An aspartate set in a loop, between valines, marks the acidic site studied here on CyaY, a bacterial iron donor protein. The binder is an antibody Fv. All structures and binding outcomes below come from prediction, not experiment.

Target: MEAESQYFARAKEAFTRIEAAFDQIDVDVVDCERTTSDVITMLFLNGVKCVVNTQRPTQQIWVASNAQAWHFAWDESASKWLDPRREGSELFDTLTRIVVTNASLELEF

Starting design: VH: EVKLDETGGGLVQPGRPMKLSCVASGFVFLFYYINWVRQSPEKGLEWVAQIKRQINGGETYYSDSVKGRFTISRDDSKSSVYLQMNNLRAEDMGIYYCTSTRRPKYYWGQGTLVTVSA VL: DVVMTQTPLSLPVSLGDQASISCRSSQSLLDSDGNNYLHWYLQKPGQSPKLLIYKASNRYSGVPDRFSGSGSGTDFTLKISRVEAEDLGVYFCSQDLEFPYTFGGGTKLEIK

Here is the predicted structure of the unmutated complex.
Amino acid sequence: MEAESQYFARAKEAFTRIEAAFDQIDVDVVDCERTTSDVITMLFLNGVKCVVNTQRPTQQIWVASNAQAWHFAWDESASKWLDPRREGSELFDTLTRIVVTNASLELEF
Amino acid sequence: EVKLDETGGGLVQPGRPMKLSCVASGFVFLFYYINWVRQSPEKGLEWVAQIKRQINGGETYYSDSVKGRFTISRDDSKSSVYLQMNNLRAEDMGIYYCTSTRRPKYYWGQGTLVTVSA
Amino acid sequence: DVVMTQTPLSLPVSLGDQASISCRSSQSLLDSDGNNYLHWYLQKPGQSPKLLIYKASNRYSGVPDRFSGSGSGTDFTLKISRVEAEDLGVYFCSQDLEFPYTFGGGTKLEIK
């Protein structure tokens, strides 16, 4: 109960942080849209798409881009969204790399 | 410089078809939702149709007054949107604008006049 | 459909006057994201509508600060602090929260 409530709060904070990072970016450079309350979609000029969504049953944030996927879970000790299956990839570092790769834009979240 | 150029308007008899075109430049067209909006003295500004971005499935939406008669389409490789208007009626008369929207960007064309002769 | 009702239909002013235009919607335009999906346009004679204010209170790029928007839910106001000759024309409110998108009937701002 408390864990589920904390998940929703943390996921909301993460999505707000992602949206805020793109507020200062011209939409003709990289398009970032909150397509539903649970989904953020990024569209790049090279045709690549990056989808970020909540995954409530597992209490994760999922990212998919270029046939790759990450499943980020909140790590209490690190206070970070990590994917242990992907060598401990961190959510915002992963998004930074995706944006650099597809738009040549160094974005800080 | 942003530009939306509507063409294809003119005089048409009731019951006949007409196709409008809108060519965009100065922005990344494929990132934008596209609408047609018309304006007449009797009804004012009236939304007609929308086509979503292809990456979002390219879904189309129509006002009830044109549903089944009008078809909106887009060709991102030509930065163009089209409105196929079939079985035109007097109430379809007006200036037709194409609009491109991706907040906070809202672009309007100059409009093309459609006259349906009585 | 969301009905958009503008008042007044005609607003005669002298240059330098303050002008105030009202728009009411038949349903709330406040979305769960905290934004009001209400926009204001100016159409000058022979031109297409041009956006002035988006999401109730945000001035569009290049719009002078004498234009301001306020309100929330169903009641919205556009104010012009000091009317200039270039401000004359027809003002429209619009909503794009729900299909069909709808527009107000317009308010003609004109010289007394």

Numbering runs sequentially along each chain, not by an antibody scheme. That aspartate is the target's Asp28, beside a strand carrying Asp31 and Glu33, with Leu43 and Leu45 nearby. The starting design meets this surface through heavy-chain loops, without light-chain contacts, and is the first lead.

## Variant 1

What is the expected binding outcome of changing heavy-chain Leu30 to Ser, Arg103 to His and Lys105 to Ile?

Prediction: Probably diminished binding. No reliable pose emerges. Ile cannot replace heavy-chain Lys105's salt bridges to the target's Asp26 and Asp28, a possible cause, though the changes are not separated.

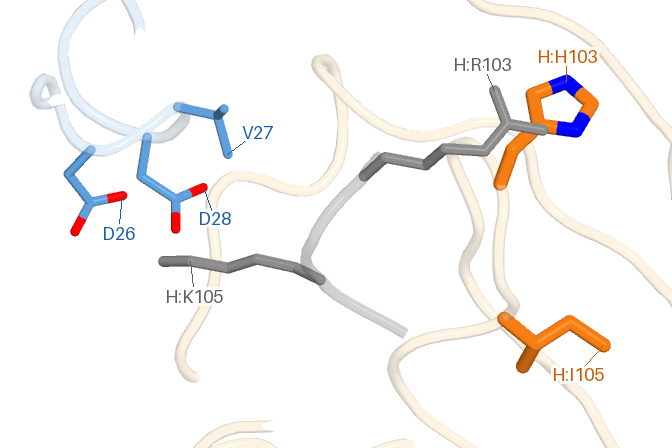
Heavy-chain Lys105 to Ile and Arg103 to His, overlaid on the earlier pose near target Asp26, Val27 and Asp28, with old side chains gray, new ones orange and target residues blue. The close-ups each come from a single predicted structure, whose polar contacts are dashed; the description keeps to bonds found in a majority of the models.

## Variant 2

How should heavy-chain Phe31 to Pro, Tyr32 to Phe and Asn56 to Arg compare with the current lead?

Prediction: Likely impaired, with no dependable placement. In the lead, heavy-chain Phe31 lies against the target's Asp28, Asp31, Leu43 and Leu45, while heavy-chain Tyr32 hydrogen-bonds to Asp28. Losing the former's ring or the latter's hydroxyl could matter.

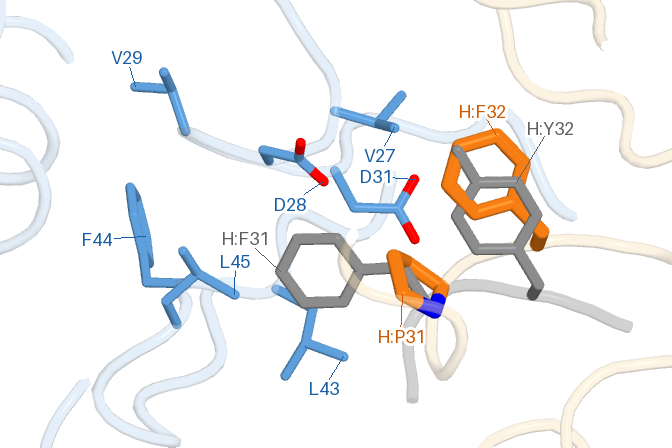
Heavy-chain Phe31 to Pro and Tyr32 to Phe near target Asp28, Leu43 and Leu45.

## Variant 3

Is affinity predicted to rise or fall with heavy-chain Tyr32 to Ile, Ile55 to Val and Arg102 to Lys?

Prediction: It falls, and the pose becomes uncertain. Ile cannot hydrogen-bond to the target's Asp28, and Val has less reach toward its Leu43. Lys keeps the charge that paired with the target's Asp31.

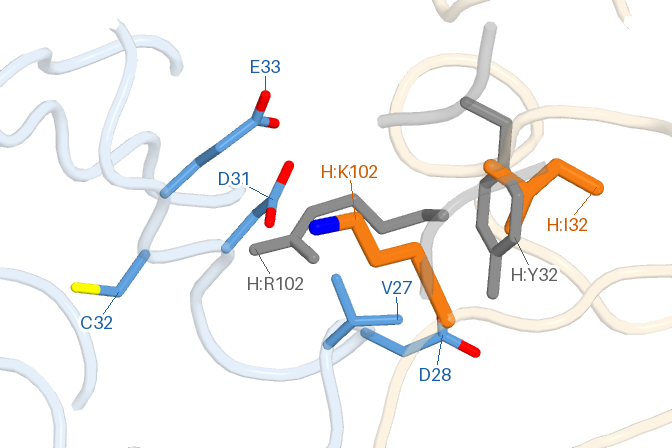
Heavy-chain Arg102 to Lys and Tyr32 to Ile near target Asp28 and Asp31.

## Variant 4

Do heavy-chain Phe31 to Tyr and Tyr32 to Trp improve predicted binding?

Prediction: No, a regression, with no convincing pose. Staying aromatic is apparently not enough: a new hydroxyl may sit poorly by the target's leucines, or Trp may fit badly against its Asp28.

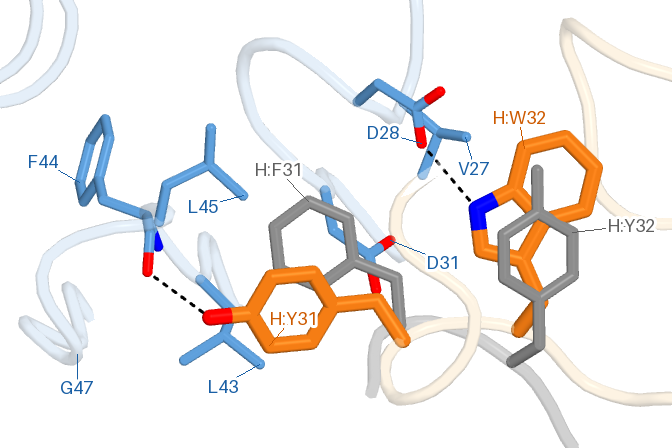
Heavy-chain Phe31 to Tyr and Tyr32 to Trp near target Asp28, Leu43 and Leu45.

## Variant 5

What outcome is expected from heavy-chain Phe31 to Pro with Tyr32 to Trp?

Prediction: Probably diminished binding. The complex is again unresolved. Pro offers less packing surface and constrains the loop, while Trp lacks the hydroxyl suited to the target's Asp28.

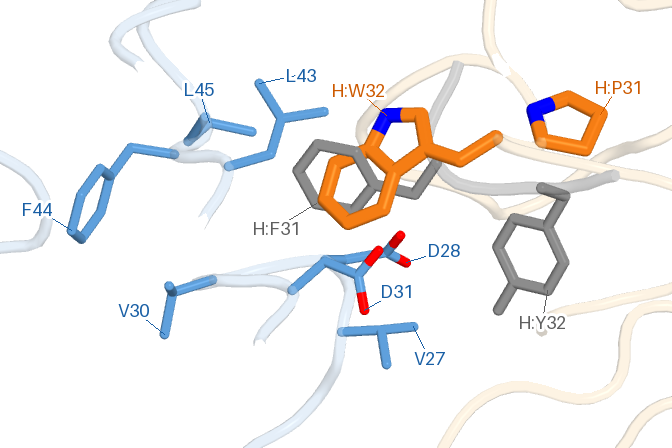
Heavy-chain Tyr32 to Trp and Phe31 to Pro near target Asp28, Asp31 and Leu43.

## Variant 6

Relative to the current lead, what is expected of heavy-chain Arg53 to Lys and Arg102 to Lys?

Prediction: Likely improved, and this becomes the current lead. Heavy-chain Lys53 keeps the salt bridges to the target's Asp31 and Glu33 and adds packing on Asp31. Heavy-chain Lys102 still pairs with Asp31 but gives up a hydrogen bond to the target's Cys32 backbone. Heavy-chain Phe31 also reaches the target's Val30. Slimmer cations may fit better around the shared aspartate.

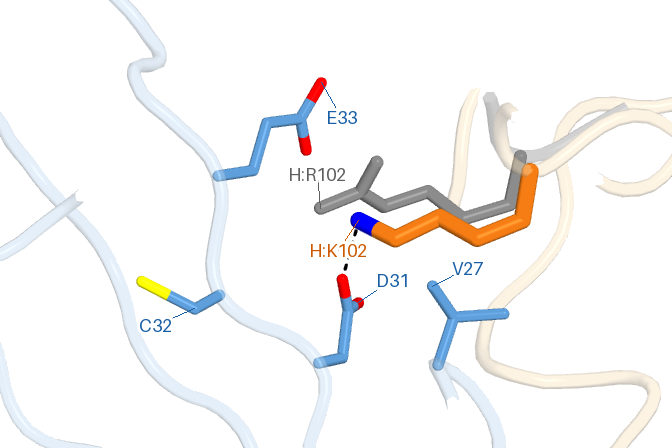
Heavy-chain Arg102 to Lys near target Val27, Asp31 and Cys32.

## Variant 7

Do heavy-chain Phe31 to Leu, Tyr32 to Thr and Pro104 to Tyr gain or lose predicted affinity?

Prediction: They lose a great deal. No trustworthy pose remains. Heavy-chain Pro104 only grazed the target's Val27, so suspicion falls more on shrinking the aromatic pair that covered its Asp28.

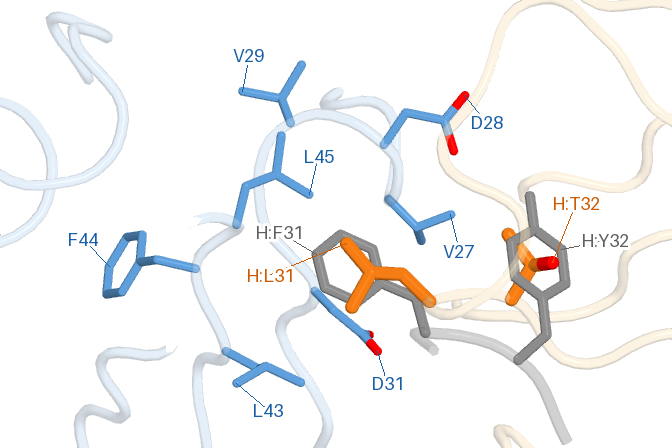
Heavy-chain Phe31 to Leu and Tyr32 to Thr near target Asp28, Leu43 and Leu45.

## Variant 8

Do heavy-chain Val28 to Thr and Ile55 to Leu represent a predicted improvement?

Prediction: No; binding is about the same, and the current lead stays. Heavy-chain Thr28 keeps Val's packing and adds a hydrogen bond to the target's Asp28 backbone. Heavy-chain Leu55 stays on the target's Leu43, trading packing on Thr41 and Lys49 for Gly47 and a backbone hydrogen bond to Lys49. Gains and losses may cancel.

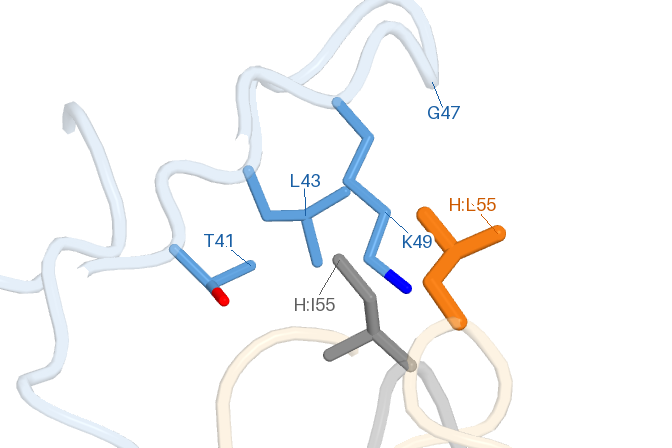
Heavy-chain Ile55 to Leu near target Thr41, Leu43, Gly47 and Lys49.

## Variant 9

What is the expected binding outcome of heavy-chain Lys102 to Asn?

Prediction: Probably improved binding, and Asn is carried forward. It still rests on the target's Val27 and replaces the salt bridge to Asp31 with a hydrogen bond. Charge is evidently dispensable here; with heavy-chain Lys53 already pairing with that aspartate, a compact neutral donor may fit better.

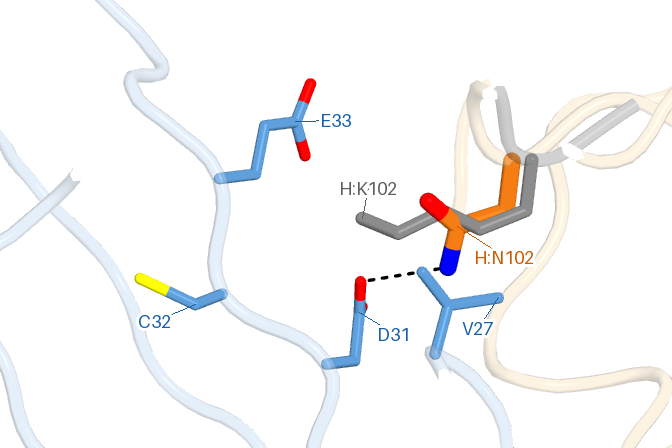
Heavy-chain Lys102 to Asn near target Val27 and Asp31.

## Variant 10

How should heavy-chain Phe27 to His, Ile55 to Tyr and Arg103 to Met compare with the current lead?

Prediction: Likely much impaired, with no secure placement. Heavy-chain Ile55 nestled against the target's Thr41, Leu43 and Lys49, where Tyr may be too bulky. The other replaced residues made only glancing contact but could shape their loops.

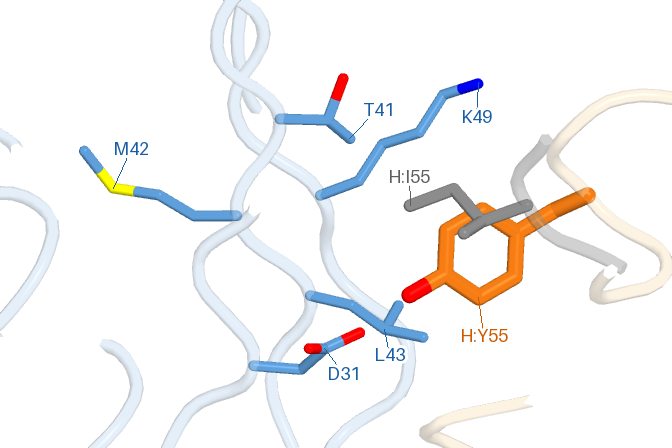
Heavy-chain Ile55 to Tyr, overlaid on the earlier pose near target Thr41, Leu43 and Lys49.

## Variant 11

Is affinity predicted to rise or fall with heavy-chain Phe27 to Leu, Tyr33 to Asn and Asn102 to Arg?

Prediction: It falls sharply, leaving no credible pose. Arg undoes the favorable changes facing the target's Asp31, but the starting design tolerated it. Heavy-chain Phe27 and Tyr33 have little steady contact in the current lead, so contacts do not explain the size of the drop.

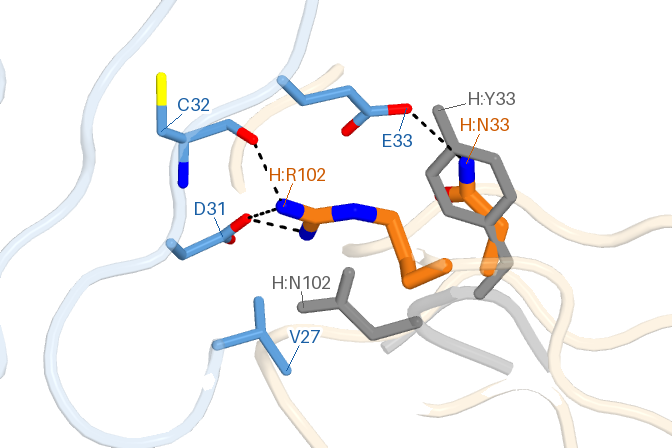
Heavy-chain Asn102 to Arg and Tyr33 to Asn near target Asp31 and Glu33.

## Variant 12

Does heavy-chain Tyr32 to Leu improve predicted binding?

Prediction: No, a large regression. This change alone leaves the pose undetermined. Tyr both lay against the target's Asp28 and hydrogen-bonded to it; Leu has neither ring nor hydroxyl. Loss of this Tyr may also help explain the earlier variants that replaced it.

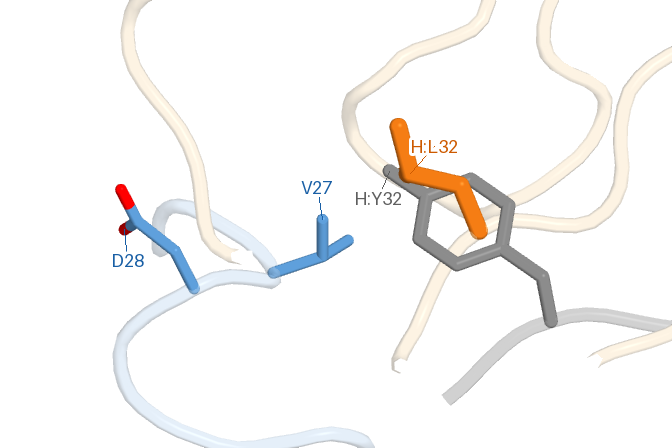
Heavy-chain Tyr32 to Leu near target Val27 and Asp28.

## Variant 13

What outcome is expected from heavy-chain Phe27 to Trp and Asn102 to Tyr?

Prediction: Probably greatly diminished binding, without a reliable pose. A rigid ring may not fit where Asn met the target's Val27 and Asp31, although Trp could instead disturb its own loop.

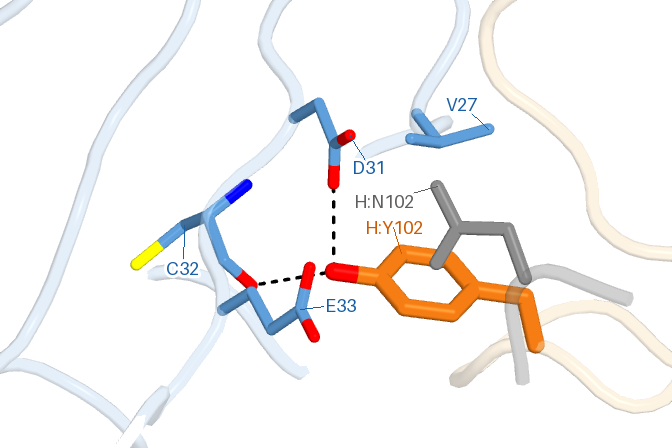
Heavy-chain Asn102 to Tyr near target Val27 and Asp31.

## Variant 14

Relative to the current lead, what is expected of heavy-chain Gln54 to Ala, Ile55 to Leu and Arg103 to Lys?

Prediction: Likely much improved, and all are carried forward. Heavy-chain Leu55 keeps the target's Thr41 and Leu43, leaves Lys49 and settles against Asp31 and Glu33. Heavy-chain Ala54 and Lys103 merely brush the target. Leu brought no net gain in variant 8, so its new seating may depend on its surroundings, perhaps the smaller Ala beside it.

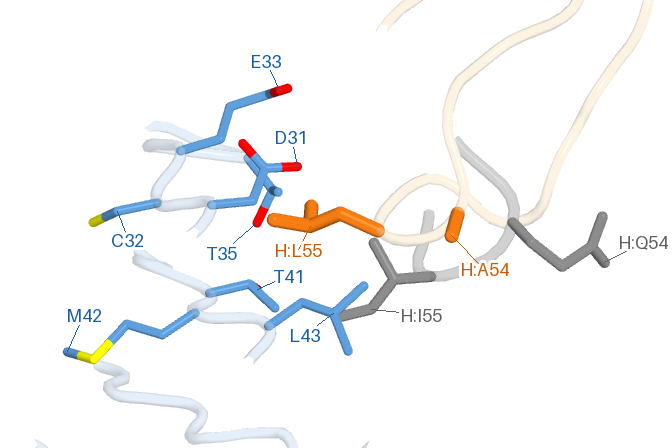
Heavy-chain Ile55 to Leu and Gln54 to Ala near target Asp31, Glu33, Thr41 and Leu43.

## Variant 15

Do heavy-chain Phe27 to Ala and Phe31 to Arg gain or lose predicted affinity?

Prediction: They lose heavily, and no placement is convincing. Arg might seem suited to an acidic site, but heavy-chain Phe31 also covers the target's Val30, Leu43 and Leu45, poor company for a charge. Ala may additionally weaken the loop's support.

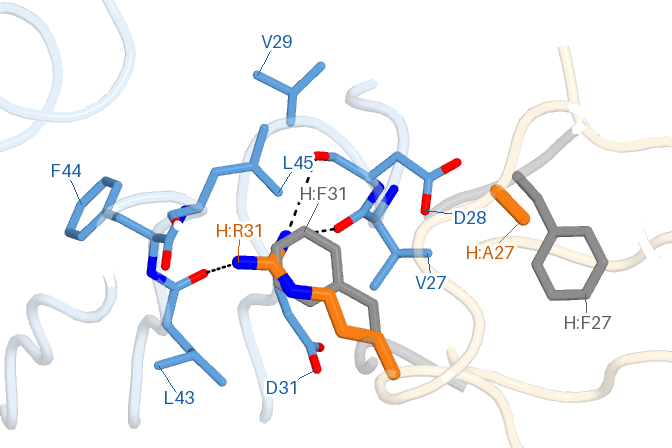
Heavy-chain Phe31 to Arg and Phe27 to Ala near target Asp28, Leu43 and Leu45.

## Variant 16

Do heavy-chain Phe27 to Tyr, Val28 to Asn and Phe31 to Ile represent a predicted improvement?

Prediction: No, a severe regression, with the complex unresolved. Heavy-chain Val28 and Phe31 both touched the target's Asp28 and Leu45. Polar Asn and branched Ile may fail to reproduce that fit.

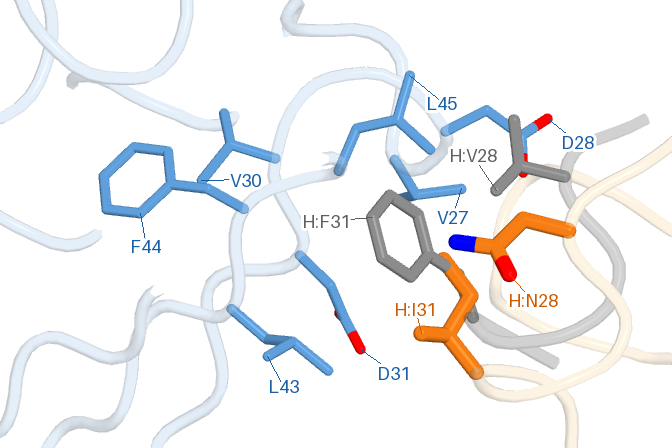
Heavy-chain Phe31 to Ile and Val28 to Asn near target Asp28, Leu43 and Leu45.

## Variant 17

What is the expected binding outcome of heavy-chain Asn56 to Arg, Gly58 to Tyr and Pro104 to Asn?

Prediction: Probably improved binding, and all are kept. Heavy-chain Arg56 turns a hydrogen bond with the target's Glu33 into a salt bridge, and reaches Thr35 to pack and bond with its backbone. Heavy-chain Tyr58 and Asn104 make little or no contact. Heavy-chain Lys103 gains a salt bridge to the target's Asp23, while heavy-chain Lys105 loses those to Asp26 and Asp28. Arg is a plausible contributor, which suggests its companions caused the loss in variant 2.

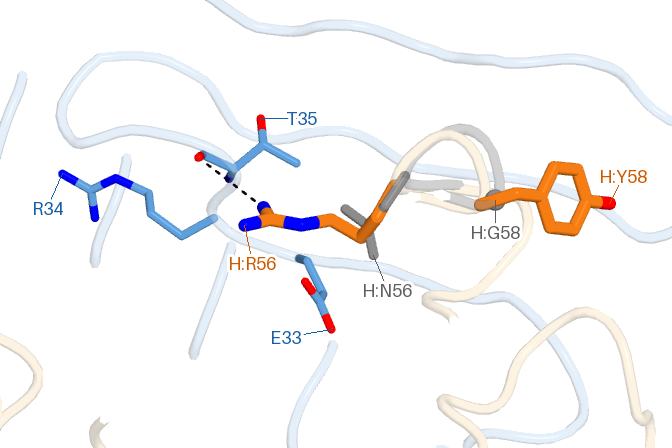
Heavy-chain Asn56 to Arg and Gly58 to Tyr near target Glu33, Arg34 and Thr35.

## The final design

Variant 17 is the best overall, with a confidently modelled interface and far better predicted binding than the start. It carries heavy-chain Lys53, Ala54, Leu55, Arg56, Tyr58, Asn102, Lys103 and Asn104.

Final design: VH: EVKLDETGGGLVQPGRPMKLSCVASGFVFLFYYINWVRQSPEKGLEWVAQIKKALRGYETYYSDSVKGRFTISRDDSKSSVYLQMNNLRAEDMGIYYCTSTNKNKYYWGQGTLVTVSA VL: DVVMTQTPLSLPVSLGDQASISCRSSQSLLDSDGNNYLHWYLQKPGQSPKLLIYKASNRYSGVPDRFSGSGSGTDFTLKISRVEAEDLGVYFCSQDLEFPYTFGGGTKLEIK

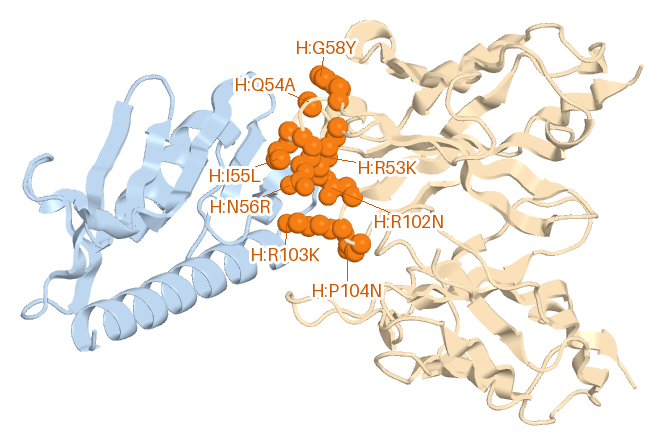
The final complex, with the target pale blue, the binder pale orange and side chains that differ from the start as orange spheres.

## What this target wants

Around the target's Asp28 and neighboring leucines, the predictions favor heavy-chain Tyr32 as a hydrogen-bonding ring, Phe31 as a flat nonpolar surface and a small branched residue, such as Val, at heavy-chain position 28.

Along the target's Asp31 and Glu33, they favor heavy-chain Lys53 and Arg56 for charge pairing, Tyr33 for hydrogen bonding and compact, neutral Asn102. Aliphatic heavy-chain Leu55 suits the target's Thr41 and Leu43, and heavy-chain Lys103 can reach its Asp23.

They disfavor replacing heavy-chain Tyr32 or Phe31, putting rings at heavy-chain positions 55 or 102, and altering heavy-chain Phe27 despite its slight contact. Of these warnings, only Tyr32 to Leu is tested alone. Acidic as the site is, the predictions favor well-placed positive charge over simply adding more.